Supplementary Note: Sequential Mutants of a Minibinder against a DNA-3-Methyladenine Glycosylase 2 Family Protein

The target was a DNA-3-methyladenine glycosylase 2 family protein from Promicromonospora.

Target sequence: MSDAPAVTPTPTWGEVFPWFREVMAEDDAWYVGQVDSKTDIGIARLADAAVTRLKSLPVGRLFPAVRRVERLDELTWPKHRLLNALHRGGCFTGDDLSYMVIAEMLSWESVGPVIVKQILEVVALEEIRASTTR

Starting design, an 82-residue minibinder: PSPLEALAERMRVYLRRARVRGPENLRVYQEGDLVVFELTDGDKVYRAYIALSPSAPAAQQIERIPDEHLERIARRIRPRQQ

All structures and changes in binding described here were computed with a predictive model, not measured in the laboratory.

1. The first mutant carried A to L at position 48 of the starting design. A48 lay on the binder's strand 3, where its small side chain made only slight contact with target E104. It is A to L at position 48 whose consequences are reported here: predicted binding worsened, and the starting design was kept. L48 made fuller contact with E104 than alanine had, so the contacts did not explain the loss.

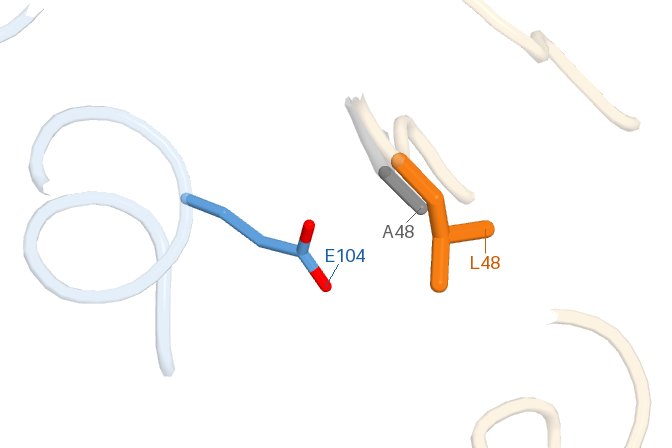
Close-up of A to L at position 48, with the old side chain in gray, the new one in orange and target residue E104 in blue. Each close-up shows one of several predicted models, with close polar atoms joined by dashes; the text counts only contacts that most of the models share.

2. The next mutant carried L to G at position 34. L34, on strand 2, rested against target residues S56 and V101. Curator note: with L to G at position 34 in place, the binder plausibly bound the target much worse, by prediction, and the mutation was not kept. The model could not place G34 reliably at the interface. The likely reason is that glycine has no side chain with which to replace leucine's hydrophobic contact.

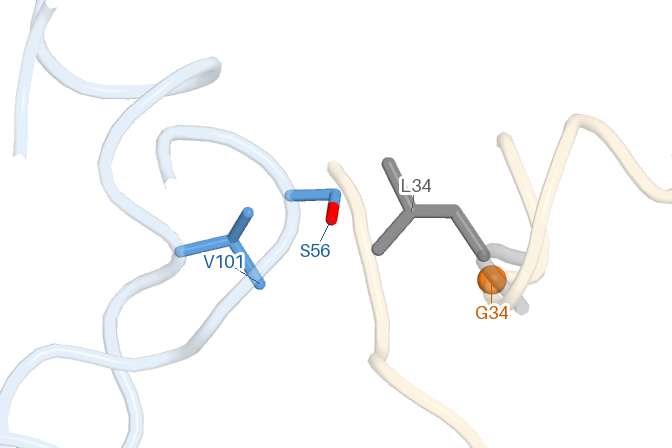
Close-up of L to G at position 34, with the variant laid onto the earlier design's pose and target residues S56 and V101 drawn.

3. This mutant carried R to K at position 76. R76, on helix 3, lay against target M100 and formed a salt bridge with target E104. Where R to K at position 76 was made, this binder's predicted affinity slipped a long way, and arginine was retained. No dependable position was obtained for K76. Lysine keeps the positive charge but lacks arginine's broad, flat end group, which suggests that charge alone was not enough here.

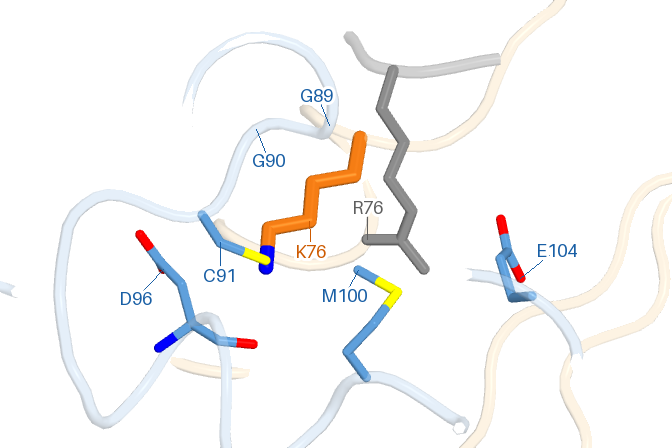
Close-up of R to K at position 76, with target residues G89, G90, C91, D96, M100 and E104 drawn.

4. Three mutations were combined here: Y to H at position 49, R to Q at position 72 and R to K at position 76. Y49, on strand 3, touched target V101 and E104, and its backbone hydrogen-bonded to E104. R72, on helix 3, formed salt bridges with target D95 and D96, while R76 held M100 and E104 as before. With these mutations, the predicted affinity of the binder for the target fell steeply, and none was kept. The new side chains had no trustworthy placement. R to K at position 76 was already predicted to be very harmful alone, so the shares of the other two could not be separated.

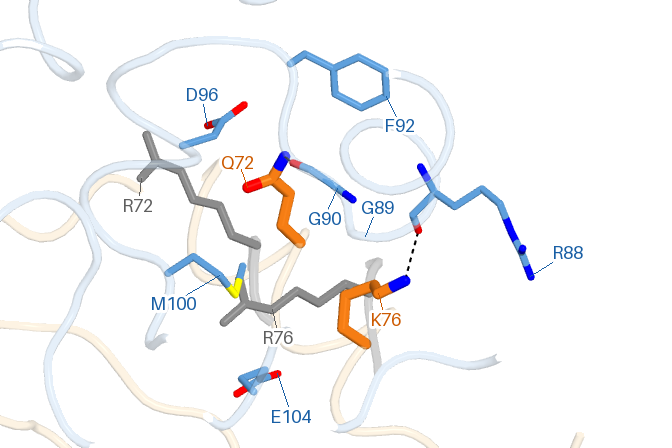
Close-up of R to K at position 76 and R to Q at position 72, with target residues R88, G89, G90, F92, D96, M100 and E104 drawn.

5. This mutant combined L to Y at position 52, R to Q at position 72 and R to M at position 80. L52, in a loop, and R80, on helix 3, had no steady target contact, whereas R72 bridged D95 and D96. Variant L52Y, R72Q, R80M, predicted target affinity versus the best design so far: much lower. The starting design therefore still stood. The interface was not resolved with confidence. Neutral glutamine cannot form a salt bridge with the two target aspartates, which may have contributed, but the trial did not isolate it.

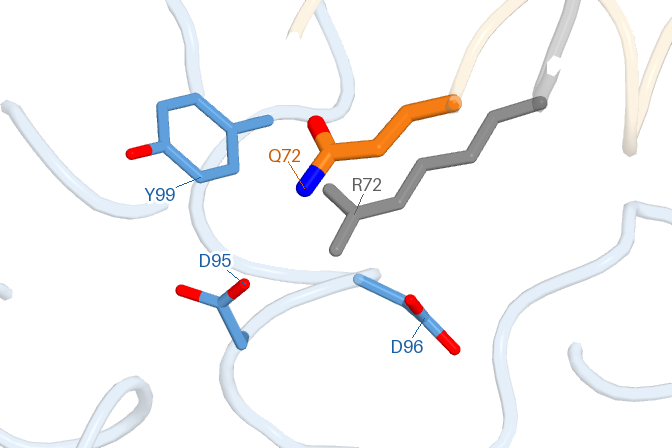
Close-up of R to Q at position 72, with target residues D95, D96 and Y99 drawn.

6. The mutations here were R to Y at position 47, R to N at position 76 and R to K at position 80. R47, on strand 3, made slight contact with target E104 and S107; R76 lay on M100 and paired with E104; R80 had no steady contact. It seems that this set, when placed in the best design so far, was strongly unfavorable to predicted binding, and it was dropped. None of the three new residues could be positioned with confidence. Asparagine is uncharged and cannot replace the salt bridge to E104, a plausible part of the loss, though the mutations were not tested separately here.

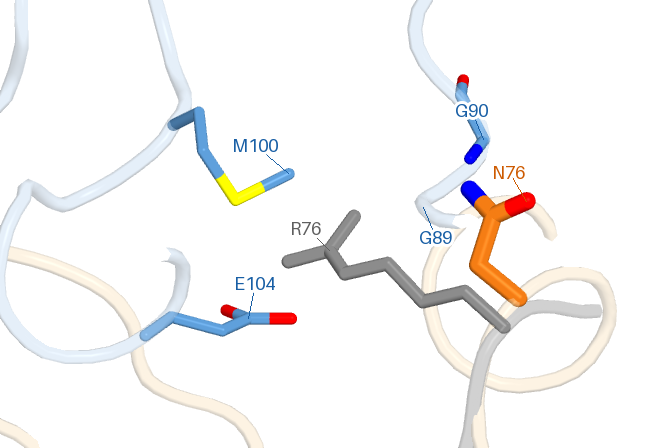
Close-up of R to N at position 76, with the variant laid onto the earlier design's pose and target residues G89, G90, M100 and E104 drawn.

7. This mutant combined A to L at position 18, V to A at position 28 and A to L at position 48. A18, on helix 1, and V28, on strand 1, had no steady target contact; A48 only grazed E104. It is this trio whose consequences are reported here: predicted binding improved greatly, and all three mutations were carried forward. Positions 18 and 28 still lacked steady target contact, and L48 only grazed E104. Elsewhere, Y49 now also met target A103, and R76 reached G90 and hydrogen-bonded through its side chain to the backbone of target Y99. Since A to L at position 48 alone had been predicted to weaken binding, the gain probably depended on one or both of the other mutations, but which one remained unknown.

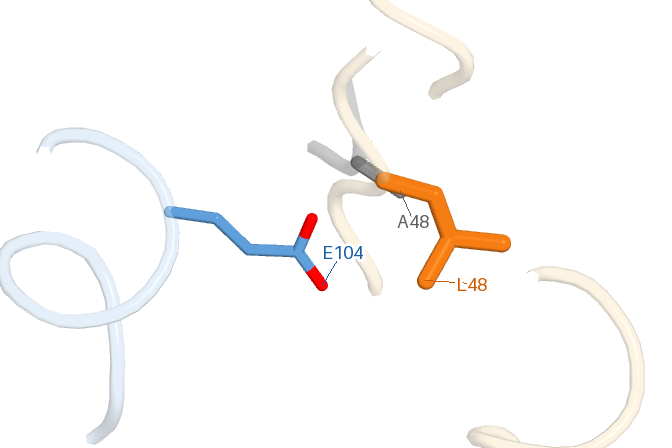
Close-up of A to L at position 48, with target residue E104 drawn.

8. The mutant carried Y to I at position 49. Y49 touched target V101, A103 and E104, with its backbone hydrogen-bonded to E104. Curator note: with Y to I at position 49 in place, the binder plausibly bound the target much worse, by prediction, and tyrosine was kept. I49 retained all of these contacts, including the backbone bond, while R72 gained a salt bridge with D96 and R76 gained packing against E104. The contacts therefore did not explain the loss; isoleucine does lack tyrosine's aromatic ring and hydroxyl, which may have mattered.

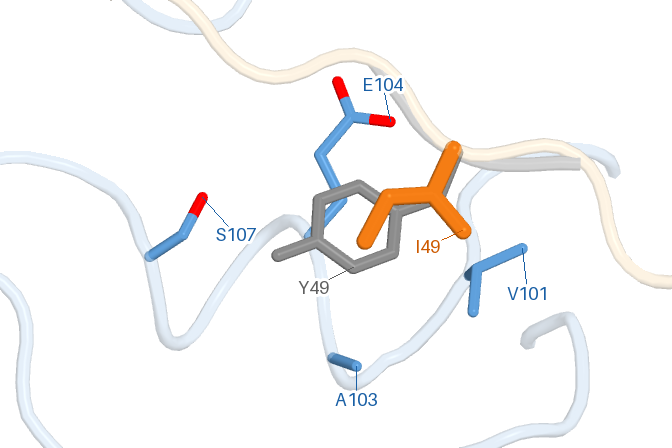
Close-up of Y to I at position 49, with target residues V101, A103, E104 and S107 drawn.

9. This mutant carried L to V at position 48. The L48 brought in earlier made only slight contact with target E104. Where L to V at position 48 was made, this binder's predicted affinity slipped severely, and L48 stayed. V48 had no reliable placement. Valine is somewhat smaller than leucine, but so slight a starting contact did not account for so large a loss.

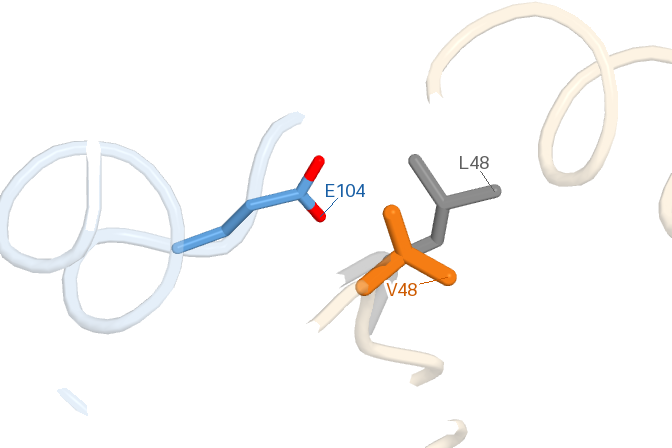
Close-up of L to V at position 48, with target residue E104 drawn.

10. The mutant carried P to A at position 79. P79, on helix 3, had no steady contact with the target. With P to A at position 79, the predicted affinity of the binder for the target rose, and A79 was carried forward. A79 lightly touched target R88 and G90, and L48 settled more fully against E104, although R76 lost its hydrogen bond to the backbone of Y99. Alanine generally suits a helix better than proline, which may have helped.

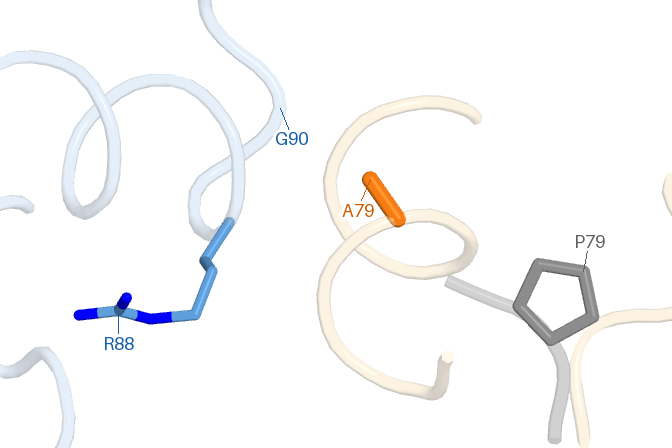
Close-up of P to A at position 79, with the old binder laid onto the new pose and target residues R88 and G90 drawn.

11. This mutant carried R to L at position 76. R76 lay against target G90 and M100 and kept its salt bridge with E104. Variant R76L, predicted target affinity versus the best design so far: much lower. Arginine was retained. L76 could not be placed with confidence. Leucine is hydrophobic but uncharged, so it could not pair with E104, a likely source of the loss.

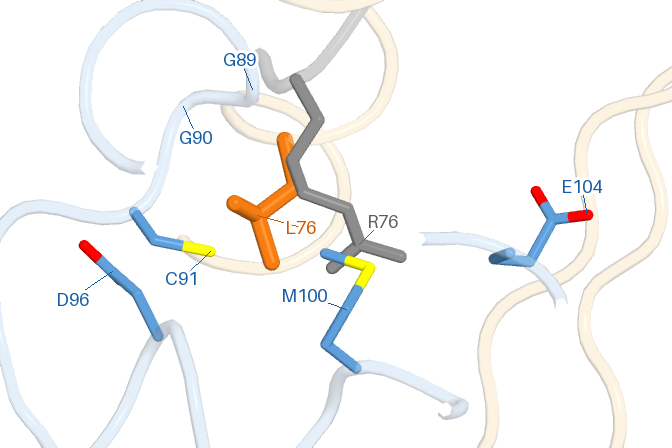
Close-up of R to L at position 76, with target residues G89, G90, C91, D96, M100 and E104 drawn.

12. Three mutations were combined: L to S at position 34, L to H at position 48 and Y to I at position 49. L34 covered target S56 and V101, L48 rested on E104, and Y49 touched V101, A103 and E104, with its backbone bonded to E104. It seems that this set, when placed in the best design so far, was strongly unfavorable to predicted binding, and it was not kept. The model settled on no clear arrangement. Y to I at position 49 had already been predicted to be very harmful alone; the effects of the small, polar serine and of histidine were not isolated.

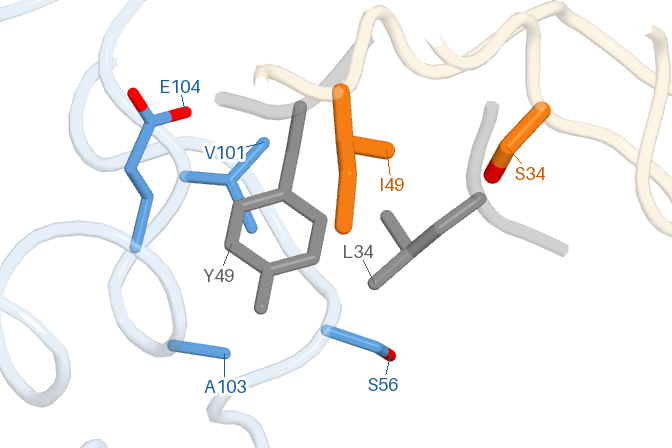
Close-up of Y to I at position 49 and L to S at position 34, with target residues S56, V101, A103 and E104 drawn.

13. The mutant carried R to N at position 76, this time alone. R76 still met G90 and M100 and bridged E104. It is R to N at position 76 whose consequences are reported here: predicted binding worsened greatly, and R76 remained. N76 had no firm position. Asparagine is shorter and uncharged, so it probably could not supply both the reach and the charge of arginine.

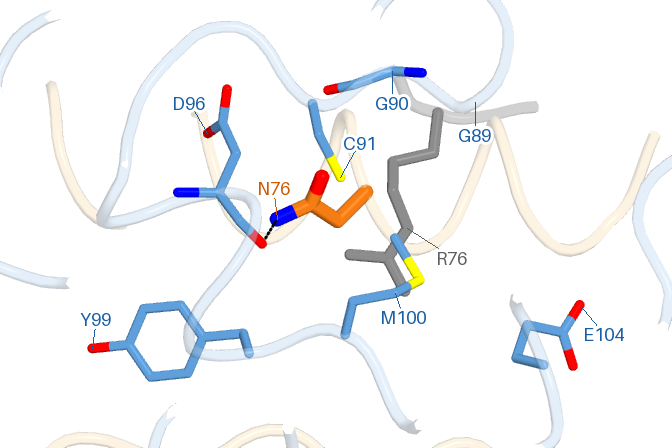
Close-up of R to N at position 76, with target residues G89, G90, C91, D96, Y99, M100 and E104 drawn.

14. This mutant combined L to F at position 34, L to V at position 48 and Y to N at position 49. The old residues made the contacts described in paragraph 12. Curator note: with these three mutations in place, the binder plausibly bound the target much worse, by prediction, and none was adopted. The new contacts were left unresolved. L to V at position 48 had been predicted to be very harmful alone in an earlier background, so neither phenylalanine nor asparagine could be judged from this trial.

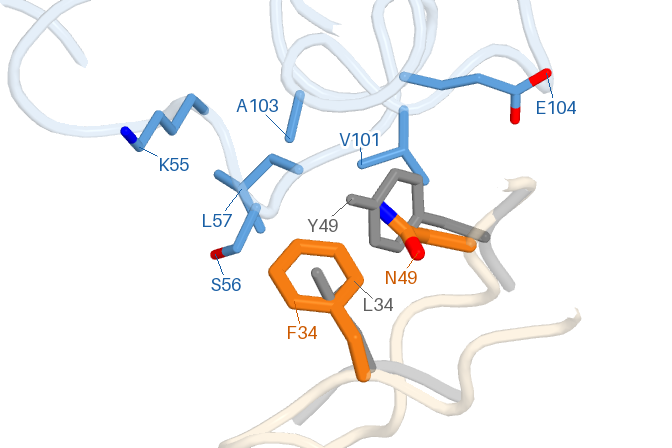
Close-up of Y to N at position 49 and L to F at position 34, with the variant laid onto the earlier design's pose and target residues K55, S56, L57, V101, A103 and E104 drawn.

15. The mutations here were L to M at position 34, R to Q at position 47 and R to T at position 80. L34 rested on S56 and V101, R47 grazed E104 and S107, and R80 now lay against target G89 and W108. Where these three mutations were made, this binder's predicted affinity slipped drastically, and the set was rejected. No reliable contacts could be assigned. Two arginines were replaced by smaller, uncharged residues, a possible cause, but this trial alone did not show which mutation was responsible.

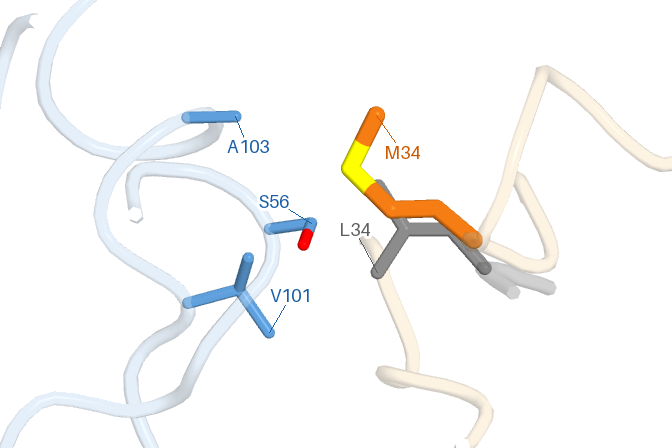
Close-up of L to M at position 34, with target residues S56, V101 and A103 drawn.

16. This mutant carried L to M at position 34 alone. L34 again lay against target S56 and V101. With L to M at position 34, the predicted affinity of the binder for the target rose, and M34 was carried forward. M34 kept its contact with S56 and met A103 instead of V101. Methionine's longer, unbranched hydrophobic chain may have suited this surface. The result also suggests that the preceding loss came from the changes at positions 47 and 80, or from the combination.

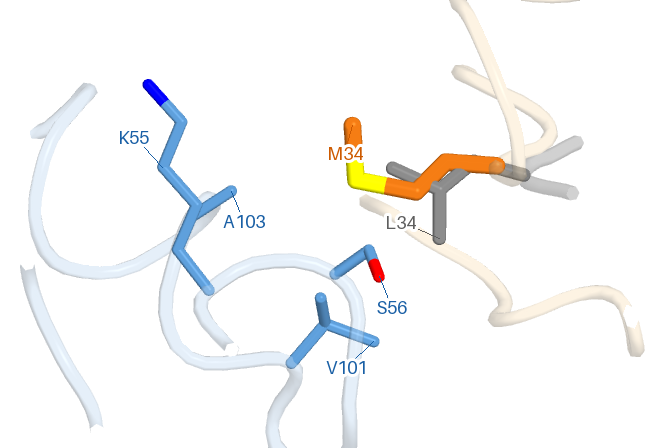
Close-up of L to M at position 34, with target residues K55, S56, V101 and A103 drawn.

17. The mutant carried L to K at position 48. L48 rested against target E104. Variant L48K, predicted target affinity versus the best design so far: much lower. L48 was retained. K48 had no dependable placement. Lysine's charge is opposite to that of E104, so attraction might have been expected; the contacts did not explain why it failed to help.

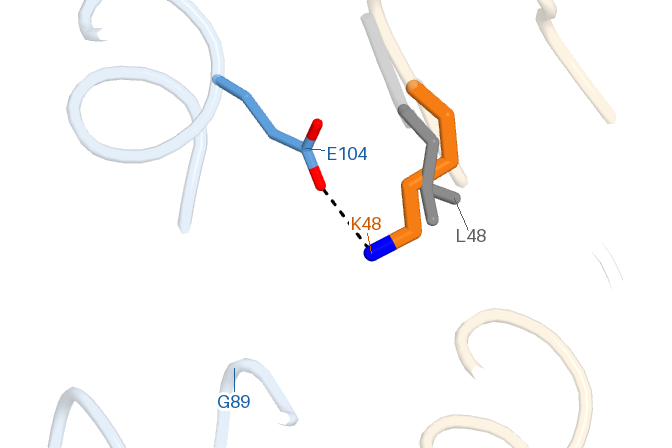
Close-up of L to K at position 48, with target residues G89 and E104 drawn.

The overall best was the design from paragraph 16, carrying A18L, V28A, L34M, A48L and P79A. It was predicted to bind far better than the starting design.

Final design: PSPLEALAERMRVYLRRLRVRGPENLRAYQEGDMVVFELTDGDKVYRLYIALSPSAPAAQQIERIPDEHLERIARRIRARQQ

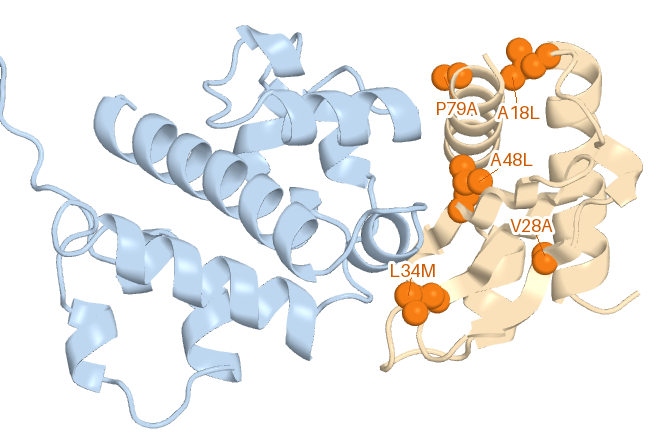
The whole final complex, with the target in pale blue, the binder in pale orange and the side chains that differ from the start as orange spheres.

Taken together, the predictions favored a binder that met this target with a few specific side chains on strands 2 and 3 and helix 3. Position 76 had the clearest demand: arginine, which touched G90 and M100 and paired with E104. Lysine, leucine and asparagine each failed there alone, so neither charge nor hydrophobic character was sufficient. Position 49 favored tyrosine over isoleucine, even though the contacts looked alike; histidine and asparagine were tried only in combinations. Position 34 favored a flexible hydrophobic side chain, with methionine ahead of leucine and glycine to be avoided; serine and phenylalanine remained unresolved. Position 48 depended on its surroundings: leucine was unfavorable alone at the start, but in the improved background it was preferred to valine and lysine. At position 72, arginine faced the acidic D95 and D96, and its loss is best avoided, although glutamine was never tested alone. Arginines 47 and 80 also merit caution, since every set that changed either was predicted to do much worse. Finally, position 79 favored alanine over proline, and the unresolved gain involving positions 18 and 28 suggests that residues away from the interface can matter too.